# Nanobody replacements against a sigma-70 region 2 domain

A tryptophan on a helix marked the site, with nonpolar side chains beside it and acidic ones around the edges. It belonged to the target, an RNA polymerase sigma-70 region 2 domain-containing protein from Bacillaceae. The binder was a 113-residue nanobody.

Target sequence: MQFEQLATQYTPMIHRIMNKLHIYKNKEDYHQIGLIALWEAHTKFDSAKGAFPPYAYSYIQGRILNALTKDAAFSDKPS

Starting binder: EVQLVESGGGVVQPGGSLRLSCVASRITVDKRHMAWYRQTPGNQRDWLATIFPGGPILYADSVKGRFTVSRDNAKNTVYLQMNSLRPEDTALYYCRDLTENYWGQGTLVTVSS

Structure prediction before any mutation:
């Protein structure tokens, strides 16, 4: 399946972004967010505007950063 | 409020099959990243599979070839078809909306001879 191969290829990028953002807890959750972001980037990508790897990097980083902001606000409240 | 309700768990012999259902309310499953997890006694929850909007599916290596995810948009339901079940598949199985981080309550699958 094409996306499965893409996911395997970009897993190291997702992990590198997570490390750069100092994500040490809930790593499986953020990895899944990265895969979601990769799929969304893949579906939205316009090859007329550049190359996919830097586009994907920016998209994944933005989505993970946004999730970090939501988790920090959410984790301050009892469930 | 969003609710995810799993069903279809039960007791089955090794080599058998079960189909789990996850019925969603207040969300549309075909627009969401929906996932299946399981938790065995004494362990953390393990990711099994994710179905993406548009239809791609990723599987954990441990279940590839034995488990299949599908969805029925008319019924707003995600399925997990489990074949060739083994005693180590005994677990509480959870449905999860990864888009908004909602969990179901789980359905118990016991594989025992």
């Amino acid at each position: 399946m094409q996306f499965e191969q893409l996911a395997t290829q970009y897993t190291p990028m997702i992990h590198r972004i997570m490390n750069k953002l100092h994500i040490y807890k809930n790593k499986e959750d953020y990895h899944q967010i990265g895969l979601i972001a990769l799929w969304e980037a893949h579906t939205k990508f316009d090859s007329a505007k550049g190359a996919f790897p830097p586009y994907a990097y920016s998209y994944i980083q933005g989505r993970i950063l946004n999730a970090l902001t939501k988790d920090a606000a959410f984790s301050d409240k009892p469930s | 409020e969003v609710q995810l309700v799993e069903s279809g768990g039960g007791v089955v012999q090794p080599g058998g099959s079960l189909r789990l259902s996850c019925v969603a309310s207040r969300i549309t499953v075909d627009k969401r990243h929906m996932a299946w997890y399981r938790q065995t006694p004494g362990n953390q929850r393990d990711w099994l599979a994710t179905i993406f909007p548009g239809g791609p599916i990723l599987y954990a290596d441990s279940v590839k070839g034995r488990f299949t995810v599908s969805r029925d948009n008319a019924k707003n339901t995600v399925y997990l078809q489990m074949n060739s079940l083994r005693p180590e598949d005994t677990a509480l199985y959870y449905c999860r909306d990864l888009t908004e981080n909602y969990w179901g309550q789980g359905t118990l699958v016991t594989v025992s001879s």

Every structure and binding outcome here was computed rather than measured. Numbering runs sequentially along each chain, not by an antibody scheme. Each variant was made from the baseline, meaning the best design up to that point.

## H33F and P56L

Binder H33 in CDR1 rested on target I36, and binder P56 in CDR2 lay against target F3 and W39. The binder carrying H33F and P56L was predicted to bind far worse than the baseline. It had no reliable pose. Losing proline's rigidity may have unsettled CDR2, but neither replacement was tested alone.

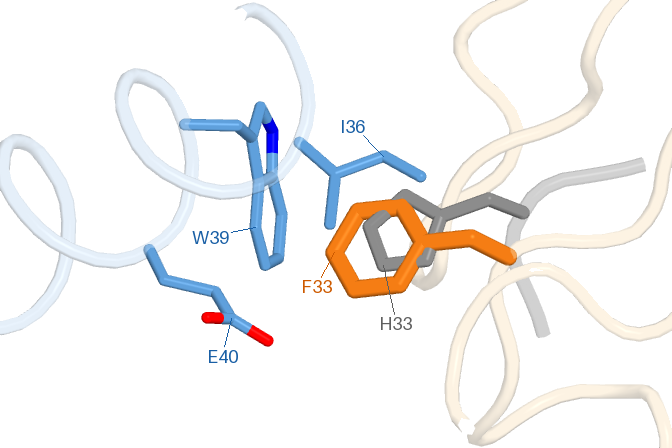
H33F is shown with the old side chain in gray, the new one in orange, and target I36, W39 and E40 in blue. In every panel, a dashed line is a polar contact in that particular model; the description keeps to bonds found in a majority of the models.

## H33Y and L98F

Binder H33 touched target I36, while binder L98 in CDR3 touched target Q32 and I36. With H33Y and L98F, predicted binding went up against the baseline. Y33 kept its contact and added a hydrogen bond to target E40, F98 extended to target D29 and I33, and binder L58 picked up target L35. Tyrosine plausibly suited the boundary between nonpolar and acidic surface, though the credit could not be divided. Both replacements entered the baseline.

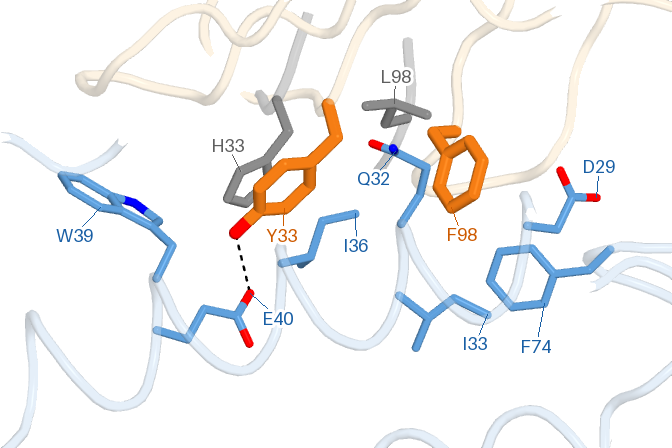
L98F and H33Y are shown among target D29, Q32, I33, I36, W39 and E40.

## R96N

The change was R96N, at a CDR3 arginine that formed a salt bridge with target D29. The binder's modelled hold became much looser. No dependable pose emerged. Asparagine is shorter and neutral, so it probably lacked the reach or the charge to engage this acidic edge.

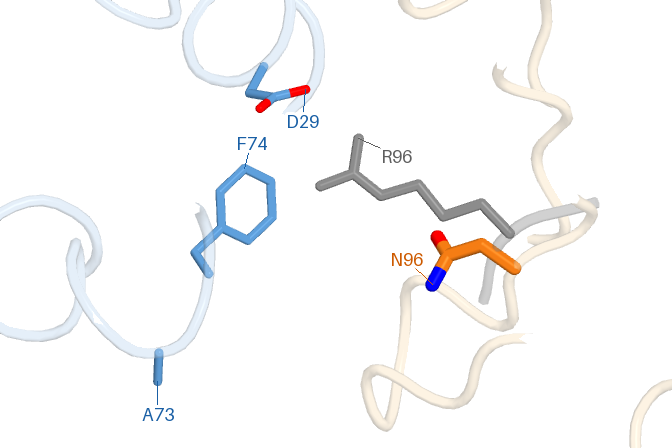
R96N is shown with target D29, A73 and F74.

## F52G and F98W

Binder F52 in CDR2 sat among target F3, L35, I36 and W39, and binder F98 covered target D29, Q32, I33 and I36. F52G and F98W were tried, and binding dropped sharply, per the model. The binder could not be placed with confidence. Glycine likely left the nonpolar patch uncovered, and tryptophan may have added crowding.

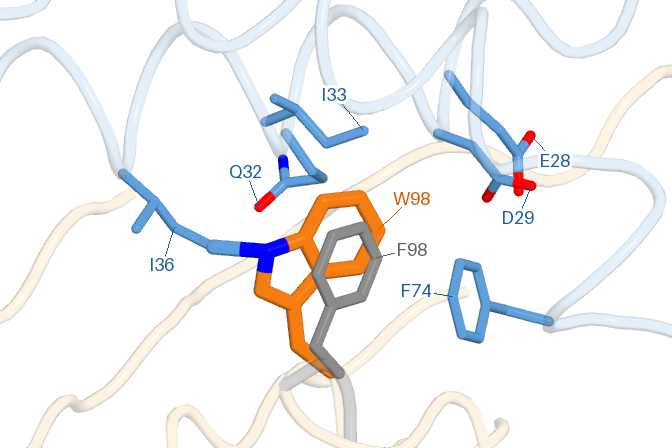
F98W is shown with target E28, D29, Q32, I33, I36 and F74.

## G54L and L58S

G54L and L58S both altered CDR2, where G54 had no steady target contact and L58 touched target F3, E4, A7 and L35. Relative to the baseline, expected affinity was greatly lowered. The pose was uncertain. Serine would offer little nonpolar cover, and replacing glycine could have strained the loop; either might have been responsible.

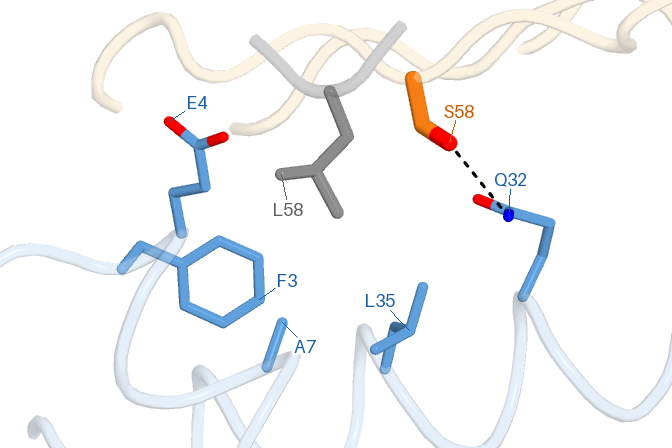
L58S is shown with target F3, E4, A7, Q32 and L35.

## Y33R and F98M

Y33R replaced the ring that met target I36 and E40, and F98M the ring over target D29, Q32, I33 and I36. This variant's computed binding was much weaker than the baseline's. No trustworthy contacts could be read. Arginine might have paired with target E40, but would probably have covered target I36 less well than a ring. Methionine's share was unresolved.

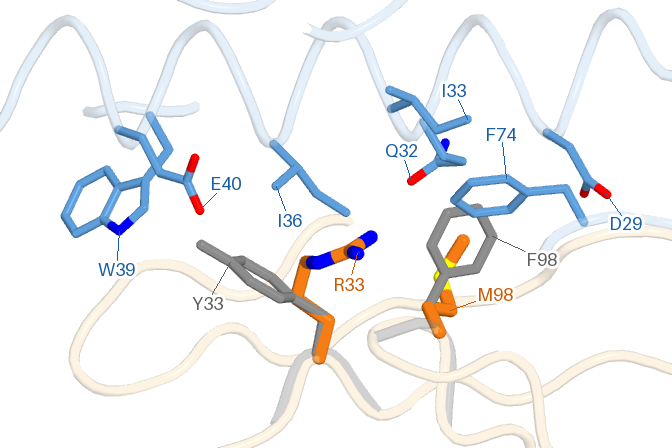
F98M and Y33R are laid onto the earlier design's pose, beside target D29, Q32, I33, I36, W39 and E40.

## P53I

Binder P53 in CDR2 only grazed target W39 in the baseline. The binder carrying P53I outperformed the baseline in predicted binding. The I53 backbone hydrogen-bonded to target W39, while binder L58 lost target L35. Proline had also made that bond in the starting design, so the contacts did not fully explain the gain; a less constrained loop may have settled better. P53I was carried forward.

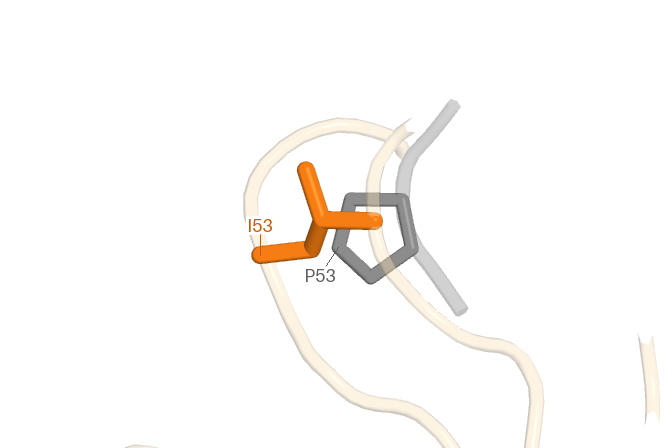
P53I is shown with no target residue near enough to draw.

## F52I

Binder F52 still lay among target F3, L35, I36 and W39. With F52I, modelled binding was far down against the baseline. No convincing pose remained. This single replacement suggested that nonpolar character was insufficient here: a shorter, branched side chain probably could not match the ring's reach and flat face.

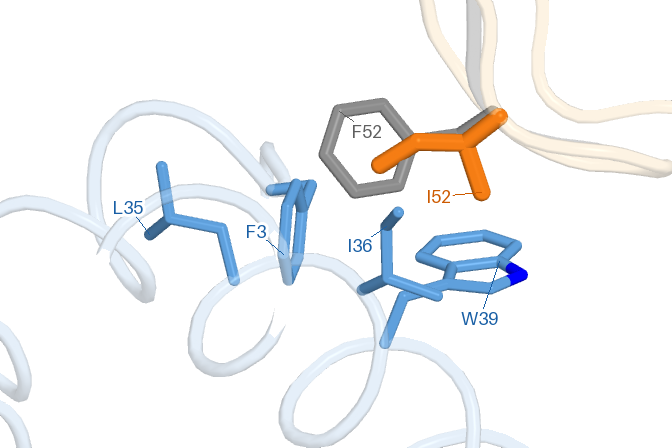
F52I is shown with target F3, L35, I36 and W39.

## T50I

The change was T50I, removing a CDR2 hydroxyl from a residue hydrogen-bonded to target Q32. The predicted hold became looser. I50 touched target Q32 without that bond, and a hydrogen bond from binder Y37 to target D29 also disappeared. A small polar side chain seemed to fit beside the glutamine better than a bulkier nonpolar one.

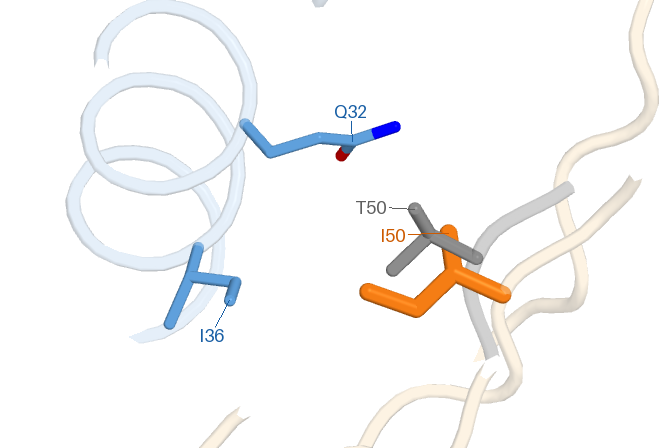
T50I is shown with target Q32 and I36.

## Y33I and F52Y

Binder Y33 now lay against target I36, W39 and E40, hydrogen-bonding to the last, and binder F52 covered target F3, L35, I36 and W39. Y33I and F52Y were tried, and binding dropped in the model. I33 reached only target I36, and Y52 missed target L35. Binder L58 gained target A7, while binder Y37 lost its bond to target D29. Reduced coverage from position 33 was a plausible cause, though not isolated.

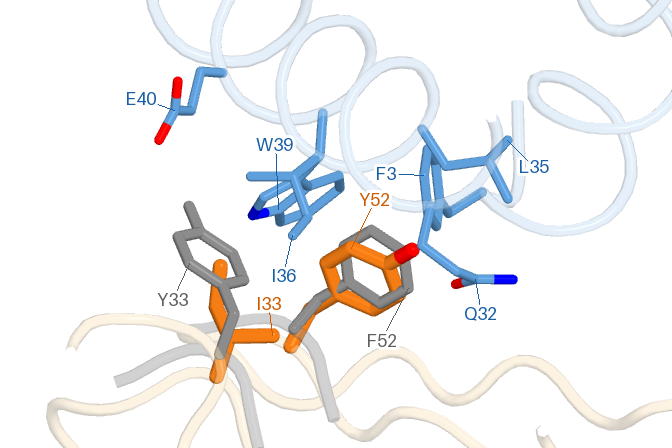
F52Y and Y33I are shown with target F3, L35, I36, W39 and E40.

## F52M and P56N

F52M and P56N replaced residues that shared target F3 and W39, with F52 also touching target L35 and I36. Predicted affinity was greatly lowered relative to the baseline. N56 kept proline's partners, but M52 lost target L35. The hydrogen bonds from binder I53 to target W39 and binder Y37 to target D29 vanished, although binder L58 gained target A7 and L35. With flexible side chains replacing both rings, CDR2 may have fitted less snugly.

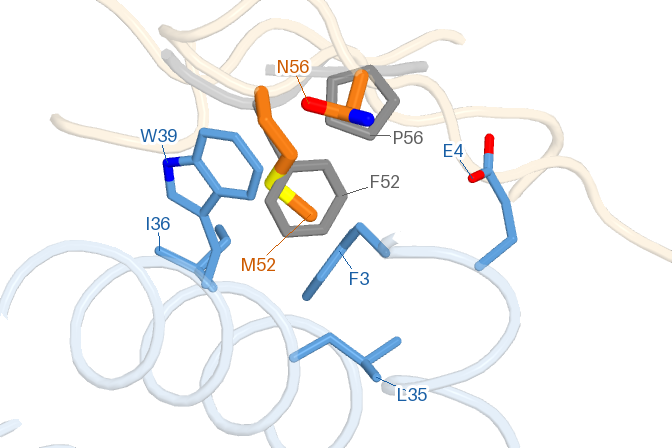
F52M and P56N are shown with target F3, E4, L35, I36 and W39.

## Y33H and I53P

Y33H and I53P restored starting residues, where Y33 had spanned target I36, W39 and E40 and the I53 backbone had bonded to target W39. This variant's modelled binding was much weaker than the baseline's. Hydrogen bonds to target E40 and W39 both survived, but H33 packed only against target I36. Those bonds therefore seemed insufficient without the larger ring's coverage, the loop geometry allowed by isoleucine, or both.

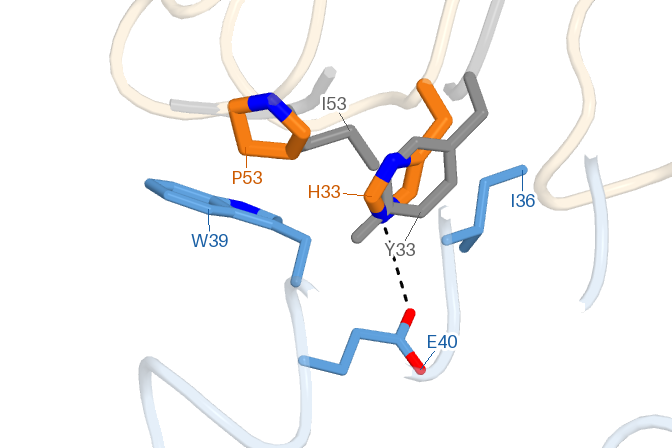
Y33H and I53P are shown with target I36, W39 and E40.

## Y33Q

Y33Q alone removed the ring spanning target I36, W39 and E40. The binder carrying it was predicted to underperform the baseline by a wide margin. Q33 retained only target I36 and made no hydrogen bond to target E40. A flexible amide apparently could not substitute for a broad aromatic surface.

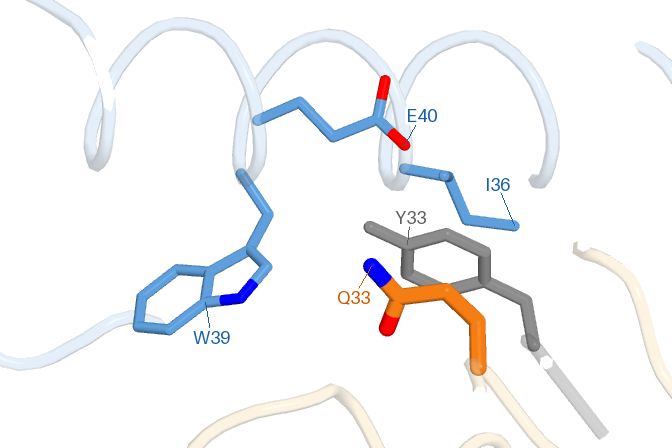
Y33Q is shown with target I36, W39 and E40.

## Y33F and F52Y

Y33F removed the hydroxyl from the residue bonded to target E40, and F52Y added one to the ring among target F3, L35, I36 and W39. Computed binding was about flat against the baseline, which was retained. Both rings kept their packing partners. The bond to target E40 was gone, as were those from binder Y37 to target D29 and binder T50 to target Q32. Ring packing seemed to matter more than these bonds, although the replacements could have offset each other.

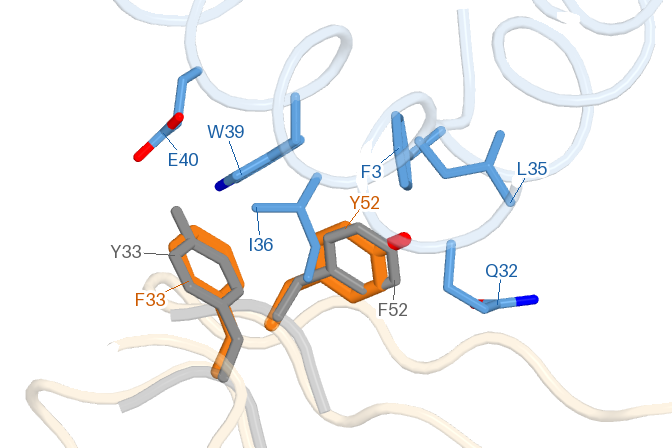
F52Y and Y33F are shown with target F3, Q32, L35, I36, W39 and E40.

## Y33H and L58K

The changes were Y33H, at the ring over target I36, W39 and E40, and L58K, at the leucine against target F3 and E4. The expected hold became far looser. The pose was unresolved, leaving no evidence that lysine paired with target E4. A smaller ring and a charge beside target F3 could each have contributed.

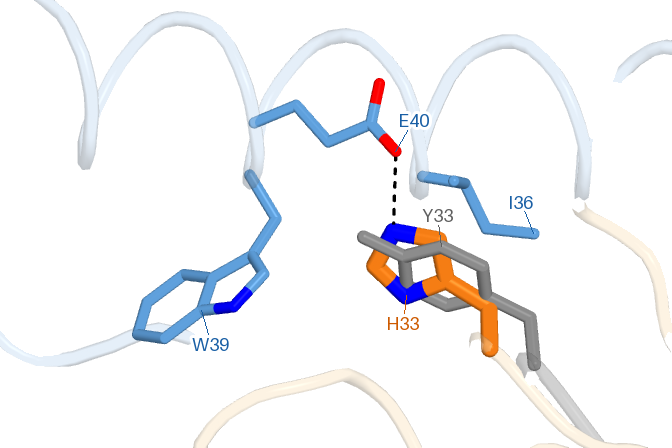
Y33H is shown with target I36, W39 and E40.

## F98V

Binder F98 lay across target D29, Q32, I33 and I36. F98V was tried, and binding rose, per the model. V98 kept all those partners except target D29, and binder W47 gained a backbone hydrogen bond to target E28. Binder R96 traded its salt bridge with target D29 for a hydrogen bond to that residue's backbone.

The gain came despite binder Y37 losing its bond to target D29 and binder D46 approaching the like-charged target E28. The compact valine may have let the framework settle closer. F98V joined the baseline.

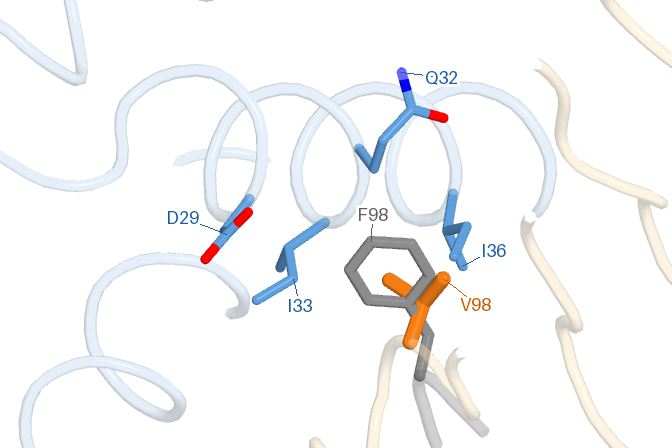
F98V is shown with target D29, Q32, I33 and I36.

## L58G

L58G removed the side chain resting on target F3 and E4. Relative to the baseline, computed affinity was lowered substantially. No reliable placement was found. Glycine probably uncovered target F3 and may also have made CDR2 more mobile.

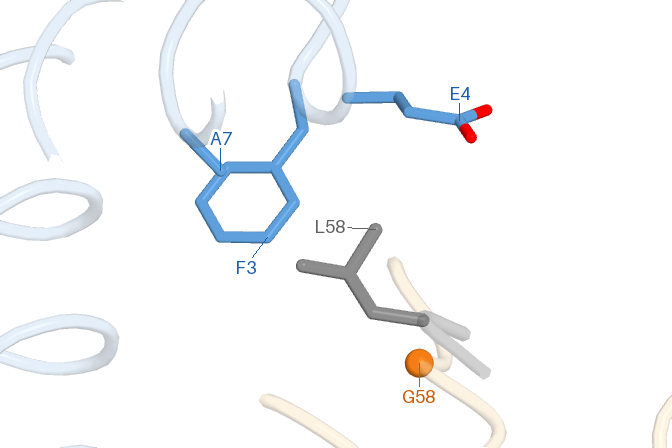
L58G is shown with target F3, E4 and A7.

## L58I

L58I exchanged the leucine against target F3 and E4 for its isomer. This variant's predicted binding was weaker than the baseline's. I58 touched the same residues, so the contacts did not explain the loss. Branching nearer the backbone may have worsened the fit.

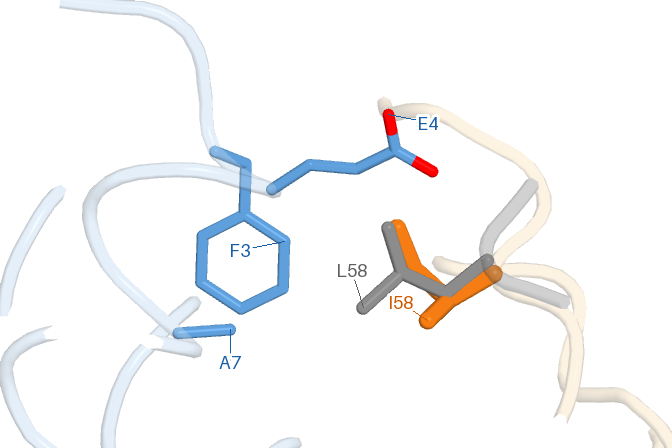
L58I is shown with target F3, E4 and A7.

## F52G and R96P

Binder F52 covered target F3, L35, I36 and W39, while binder R96 lay against target D29 and bonded to its backbone. The binder carrying F52G and R96P fell far short of the baseline in modelled binding. Its position on the target was uncertain. Both sites had been sensitive to single replacements, so losing the ring and the arginine probably each contributed.

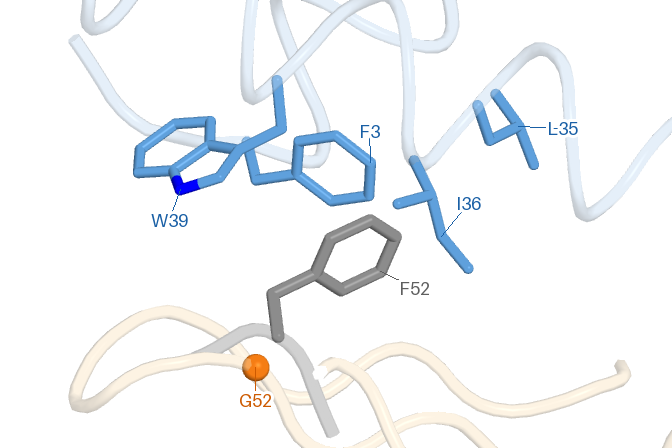
F52G is shown with target F3, L35, I36 and W39.

## The resulting design and the target's preferences

The best design carried H33Y, P53I and L98V, the last reached by way of phenylalanine. It was predicted to bind far better than the starting binder, with a confidently modelled interface.

Final binder: EVQLVESGGGVVQPGGSLRLSCVASRITVDKRYMAWYRQTPGNQRDWLATIFIGGPILYADSVKGRFTVSRDNAKNTVYLQMNSLRPEDTALYYCRDVTENYWGQGTLVTVSS

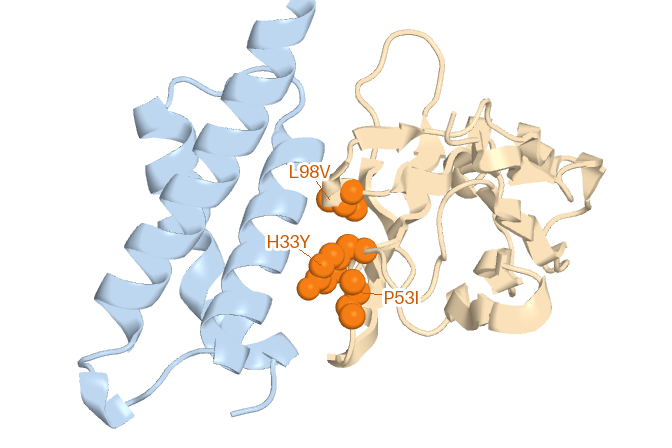
The whole final complex is shown with the target in pale blue, the binder in pale orange, and side chains that differ from the start as orange spheres.

The predictions favored aromatic rings at binder positions 52 and 33: phenylalanine against target F3, L35, I36 and W39, and tyrosine across target I36, W39 and E40. Swapping those two ring types together was tolerated. Around them, the predictions favored leucine at 58 against target F3 and E4, isoleucine over proline at 53, and a compact valine at 98 against target Q32, I33 and I36. Binder P56 stayed against target F3 and W39, though it was never replaced alone.

At the polar edge, the predictions favored binder T50 beside target Q32 and binder R96 beside target D29. The final model also placed binder W47 against target E28 and Q32, with salt bridges from binder R45, K64 and E100 to target D29, E4 and K70, respectively. Those four binder positions went untested.

On these predictions, the binder replacements to avoid were nonaromatic residues at 33 or 52, a return to histidine at 33, removal or rebranching of the leucine side chain at 58, nonpolar bulk at 50, and a short neutral residue at 96.